A minibinder against orotate phosphoribosyltransferase

The surface that this binder covers on Paenibacillus orotate phosphoribosyltransferase combines a largely nonpolar helical patch with the edge of a beta strand, bordered by polar and charged side chains. The 64-residue minibinder lays its helix against the patch and pairs its fourth strand with that edge.

Target sequence: MDKQNLAKEICSMSKLTGQYRLKTGGLAETYIDHYMFQSDPKLLKRAAGYLEPLIPPGVDVLAGIAVRGIPIATALSLQSQIPAAFVRKHAEPYGTCRQAEGMRIEGKRVSLITDLVDETDELIQRASELRQGGADVKDVIAVIAWNPAAAEELKREGLQLHALYEKDELLNVPKQIED

Starting binder: DDFFELFIFLSVLKAMGYTLVSQKREGNKLYLTFKDKDNNIYVAEFDIDDDDDDDIYPNMIYKA

Modelled complex:
């Protein structure tokens, strides 16, 4: 299993397209369709295999951020055998995580799982809600860190970002464009 | 409609060597029971939307 080959497949499936202007100016738009990436169970399995070592020691529950984080959180839960809870927008302050034995979040260490980090507002809000429910939330685990500012934004809110790839790593797989 | 979540879940189970044992609907909940190759039993719980759309949302995955 080659992490770089996985990056190539993710880029192909996600339709990562982009034109980067050279250092002299301009922003290129890059399109990402992470639904295509997460529709392939073999890619999810391979991604989960590389994500598992990034899970901090002592994590009790993986909290998949709906909707885009559900497939990768499922794969990671099955890979690591750590229980998963899936959290949605509009959850009550006590959270939508139903407690079963081993799934109660009060007093538990919970890592947030998502596919791609661009804006951080939702992650910060979900973390706040879980913390109000008594969970210890210190980490976000993602496949792609797309926004280079996200790690610092999350760190200011007490969340360490662990990502399999940075944006630039993925773009070194697609061709670069001169203009 | 989040149709791909159930398909993705089932496909990931199969790809990772888990075997579906049973499916059970109780009201607005769907429970999938599955096992690993050591016969440990796991449950995935989903919510089912009440309206005309059969939206299915995963709630949790845990070892039984």

At the outset, Phe9, Val12 and Met16 of the binder helix cover target Thr74, Ala75 and Leu78, while binder Asn59 and Ile61 form backbone hydrogen bonds with target Phe86 and Ala84. All structures and outcomes here are computed predictions, untested by experiment. Each step makes replacements in the template, the best binder so far.

The first step changes Phe4 to Leu and Ser11 to Phe in the helix: predicted binding goes down. Phe11 reaches target Ser39 as well as Pro41, but Leu4 gives up the old ring's contact with target Pro71, and a backbone hydrogen bond from binder Ala15 to target Lys45 disappears. The losses may outweigh the new packing, and the starting design remains the template.

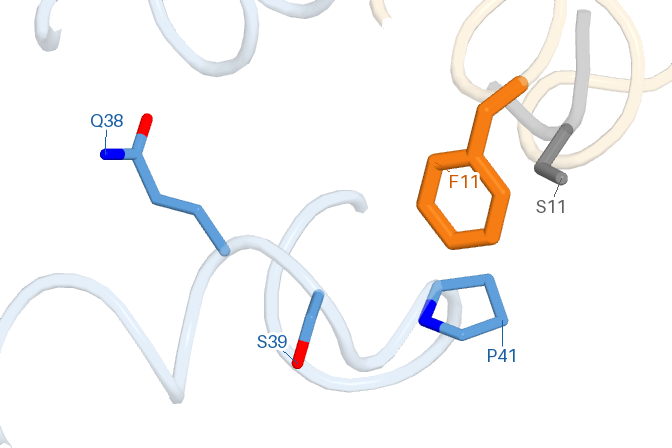
Ser11 to Phe, with the old side chain gray, the new one orange, and target Gln38, Ser39 and Pro41 blue. Throughout, dashed lines are the polar contacts of just the one model drawn; a bond that most other predictions lack is treated as absent in the text.

Modeling suggests that, upon replacement of Met60 with Ala in the fourth strand, the binder gains affinity. Methionine rests against target Met103, whereas alanine only grazes it and the target strand. Binder Glu45 now meets target Ala100 and hydrogen bonds to the Glu101 backbone, so removing bulk may let the neighboring strand settle closer. Ala60 is carried forward.

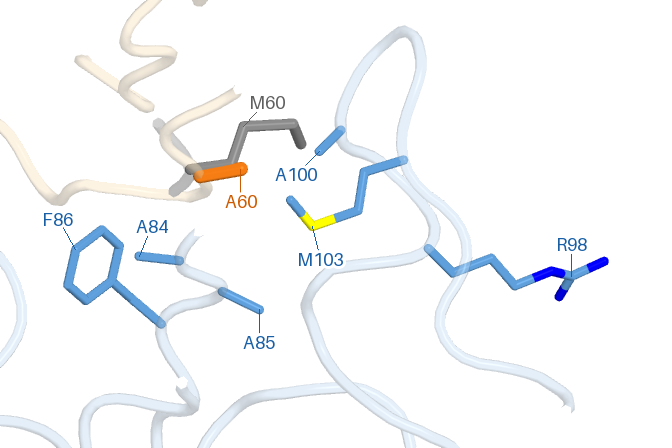
Met60 to Ala, near target Ala84, Phe86, Ala100 and Met103.

Changing loop residue Tyr18 to Phe and second-strand Asp36 to Tyr likely disfavors complex formation strongly. Phe18 still touches target Leu78 but lacks the hydroxyl that bonds to its backbone, and Tyr36 loses the aspartate's hydrogen bond to target Gln81. One or both polar links probably help secure this rim. Neither replacement is kept.

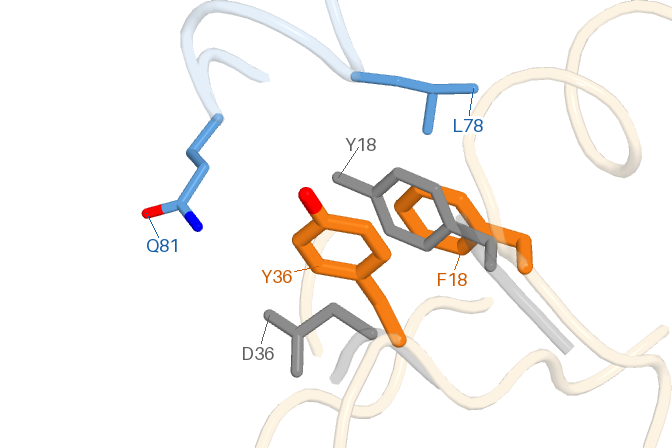
Tyr18 to Phe and Asp36 to Tyr, beside target Leu78 and Gln81.

The next step takes Pro58 to Met and Ile61 to Asn in the fourth strand: predicted binding falls sharply. In the template these residues cover target Ile70, Thr74, Ala84 and Phe86, but the variant cannot be placed reliably. A polar amide at position 61 plausibly suits this nonpolar surface poorly, though its effect is not isolated. The template stands.

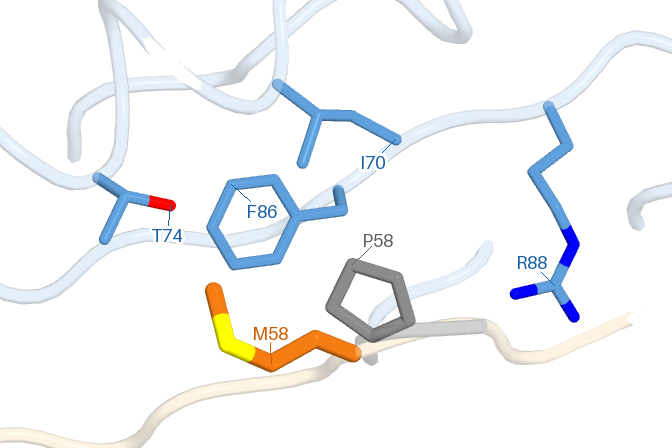
Pro58 to Met, laid onto the template's pose near target Ile70, Phe86 and Arg88.

With Met16 to Asn and Pro58 to Asp, modeling suggests that the binder loses much of its affinity. Met16 normally spans target Lys45, Ala75, Leu78 and Gln79, and Pro58 lies against target Ile70 and Phe86. Short polar groups are costly to bury, which may explain why no dependable complex emerges. Both are discarded.

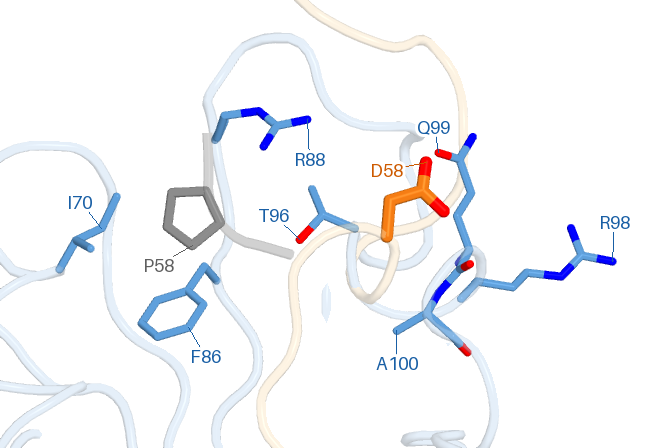
Pro58 to Asp, laid onto the template's pose near target Ile70, Phe86 and Arg88.

Together, Met16 to Ile, Tyr42 to Thr, Glu45 to Thr and Ile61 to Ser likely hinder complex formation severely. Besides altering central packing residues, they shorten third-strand side chains that hydrogen bond to target Gln81 and Glu101. The binder's position becomes uncertain, no single cause can be assigned, and the template is unchanged.

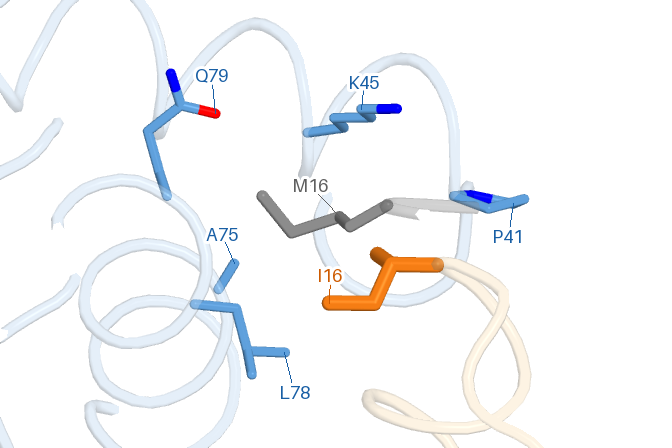
Met16 to Ile, among target Lys45, Ala75, Leu78 and Gln79.

Next come Asp1 to Ser at the binder's tip and Ile8 to Glu in its helix: predicted binding goes up. Position 1 has no lasting target contact either way, and both residues at position 8 merely brush target Gln38, so the local contacts do not explain the gain. Elsewhere, binder Phe4 and Tyr62 pick up target Thr74 and Met103, respectively. Both replacements join the template.

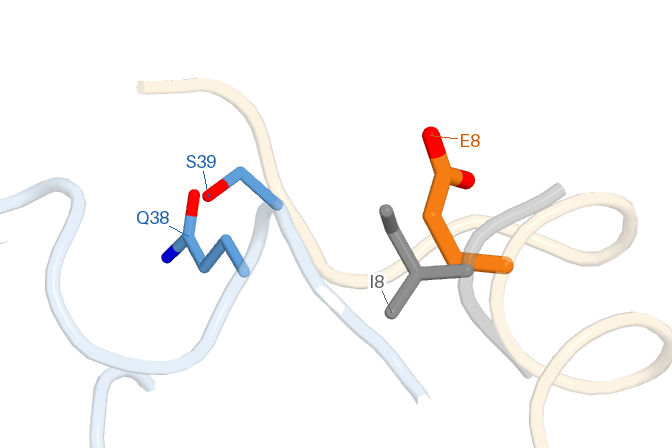
Ile8 to Glu, near target Gln38 and Ser39.

Modeling suggests that, on changing Phe9 to Ile, Ala15 to Tyr, Glu45 to Arg and Tyr62 to Leu, the binder loses substantial affinity. The rings that meet target Thr74, Gly102 and Met103 are removed, a charge is reversed, and a bulky tyrosine may crowd target Pro41. Without a reliable bound structure these effects cannot be separated, and the set is dropped.

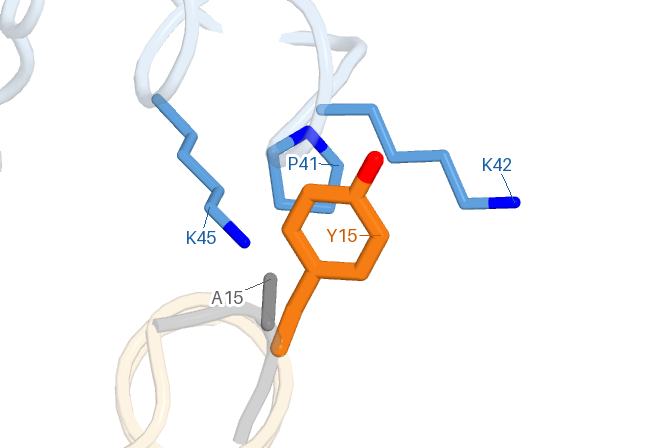
Ala15 to Tyr, overlaid on the template's pose beside target Pro41, Lys42 and Lys45.

The combination of Ser1 to Glu, Leu13 to Ile, Tyr18 to Ser and Ile61 to Asp likely works heavily against complex formation. Serine is probably too short to reproduce the tyrosine's hold on target Leu78, and aspartate would bring a charge against target Phe86. The variant finds no convincing placement and is set aside.

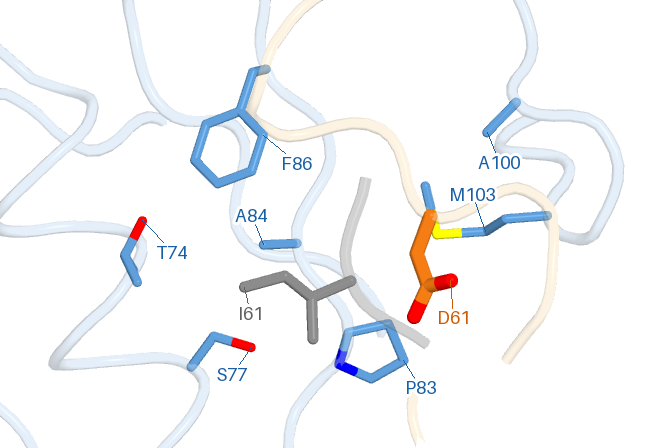
Ile61 to Asp, overlaid on the template's pose near target Thr74, Ala84 and Phe86.

Another step changes Phe3 to Met, Leu13 to Lys, Tyr31 to Phe and Pro58 to Val: computed binding drops steeply. In the template, Phe3 touches target Val67, Leu13 touches target Leu78, Pro58 covers target Ile70 and Phe86, and Tyr31 has no steady partner. Lysine beside the nonpolar patch is a plausible liability, but the new contacts are uncertain. None is retained.

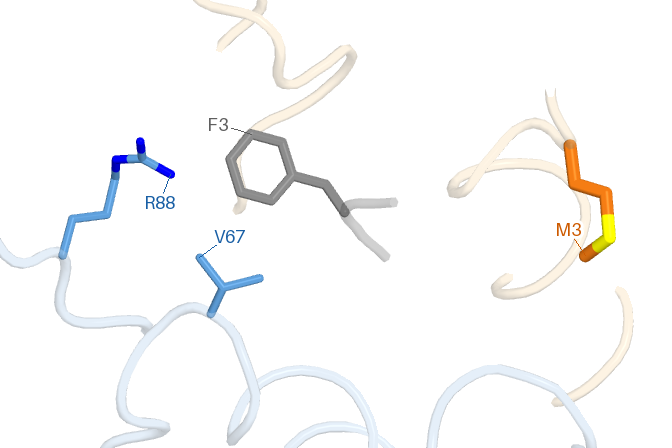
Phe3 to Met, laid onto the template's pose near target Val67 and Arg88.

Upon the single replacement Val12 to Tyr, modeling suggests a large loss of affinity. Valine fits against target Pro41 and Ala75, whereas tyrosine reaches target Leu44 and hydrogen bonds to the Gln38 backbone. The binder shifts, and its Leu13 and Met16 leave target Leu78. The ring appears too large for this site, even with a new hydrogen bond in return. Val12 stays.

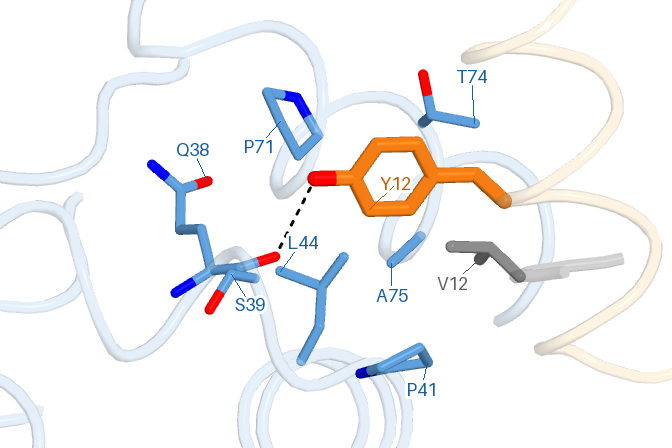
Val12 to Tyr, among target Gln38, Pro41, Leu44 and Ala75.

Changing Ile61 to Leu and Tyr62 to Ile likely disfavors the complex by a wide margin. Leu61 preserves the backbone bond to target Ala84, but its packing moves from that residue to target Leu78. Ile62 only skims target Gly102 and Met103, where tyrosine sits closely. The binder shifts and its Phe4 leaves the helical patch, suggesting that shape matters here as well as nonpolar character. The template keeps both original residues.

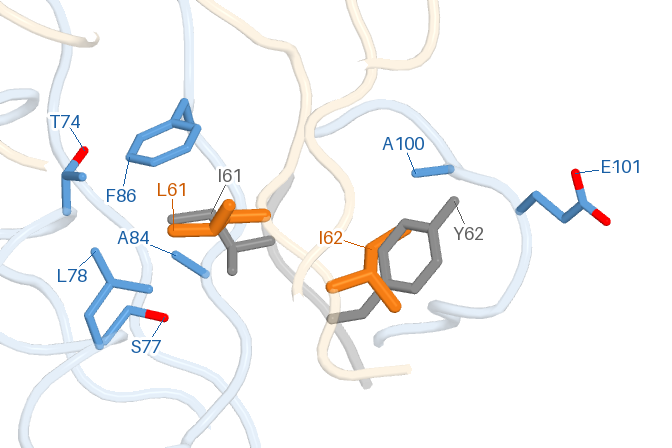
Ile61 to Leu and Tyr62 to Ile, near target Thr74, Leu78, Ala84 and Phe86.

The following step combines Phe4 to Arg, Ser11 to Phe, Tyr42 to Phe and Pro58 to Leu: predicted binding rises. Arg4 abandons the helical patch, while Phe11 covers target Ser39 and Pro41. Phe42 stays against target Gln81 without the former hydrogen bond. Leu58 leaves target Ile70, keeps Phe86 and bonds through its backbone to Arg88. As the binder shifts, its Glu5 settles against target Ile70 and forms a salt bridge with target Arg88. Since Phe11 also appears in the unfavorable first step, the gain may depend on the combination. All four enter the template.

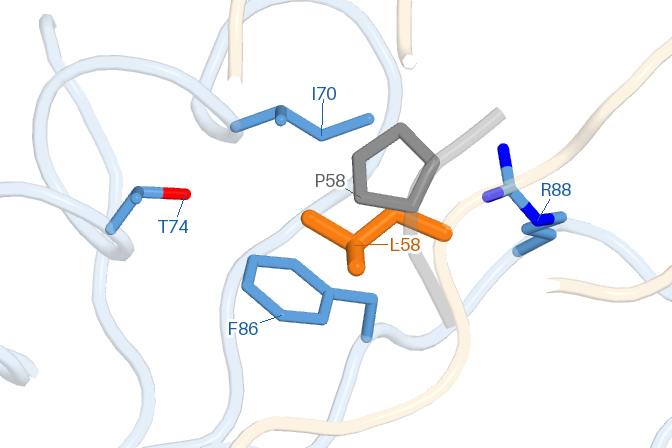
Pro58 to Leu, near target Ile70, Thr74, Phe86 and Arg88.

Modeling suggests that, with Glu5 to Asp, Phe9 to Tyr, Met16 to Gln and Asp49 to Met, affinity declines greatly. The shorter Asp5 may not reach target Arg88, and Tyr9 and Gln16 would add polar groups near target Thr74 and Leu78. Asp49 has no steady contact to lose. The bound arrangement is too uncertain to confirm these readings, and the template holds.

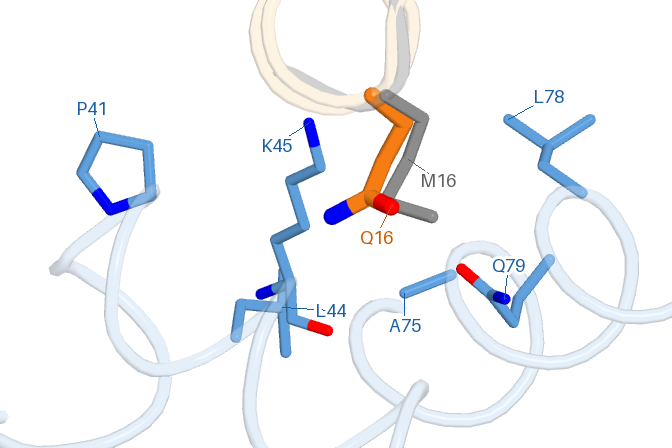
Met16 to Gln, overlaid on the template's pose among target Lys45, Ala75, Leu78 and Gln79.

Changing Leu58 to Gln and Ile61 to Pro likely impairs complex formation greatly. Proline lacks the amide hydrogen used in strand pairing, so it may break the link to target Ala84, while glutamine would put a polar group beside target Phe86. No trustworthy complex results, and neither is adopted.

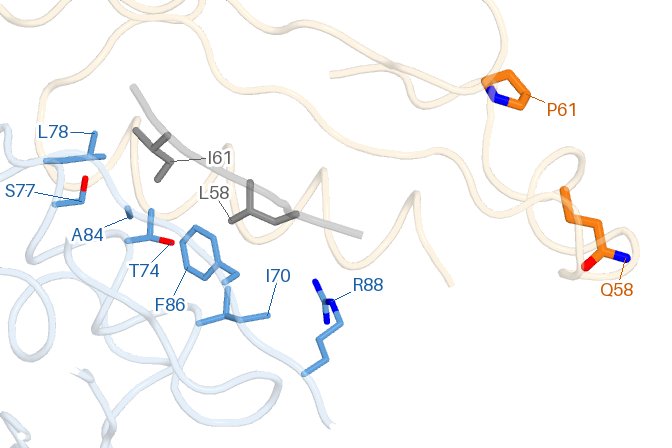
Leu58 to Gln and Ile61 to Pro, laid onto the template's pose near target Thr74, Ala84, Phe86 and Arg88.

The best design overall carries Asp1 to Ser, Phe4 to Arg, Ile8 to Glu, Ser11 to Phe, Tyr42 to Phe, Pro58 to Leu and Met60 to Ala. It is predicted to bind far better than the starting design, with a confidently modeled interface.

Final binder: SDFRELFEFLFVLKAMGYTLVSQKREGNKLYLTFKDKDNNIFVAEFDIDDDDDDDIYLNAIYKA

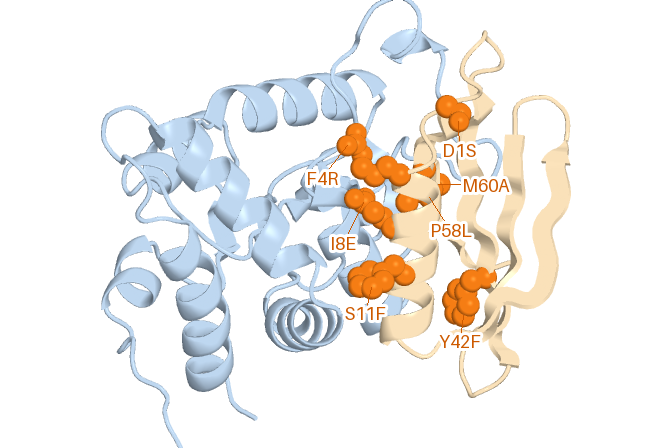
The whole final complex, with the target pale blue, the binder pale orange and side chains that differ from the start as orange spheres.

Against this target, the predictions favor a binder helix with fitted nonpolar side chains: Phe9, a compact Val12 and a long Met16 over target Thr74, Ala75 and Leu78, with Phe11 beside target Pro41 in the final combination. They also favor a fourth strand paired through Asn59 and Ile61, with proline or leucine at 58, a small residue at 60 and tyrosine at 62. Around the rim, the preferred design links binder Tyr18, Asp36, Glu45 and Glu5 to target Leu78, Gln81, Glu101 and Arg88, respectively, through polar groups. The predictions argue against a large ring at binder position 12, polar residues at 16 or 61, proline at 61, and removing the hydrogen bonds of 18 and 36 together. Only the preferences at 12 and 60 rest on single replacements, and the others are inferred from combinations and modeled contacts.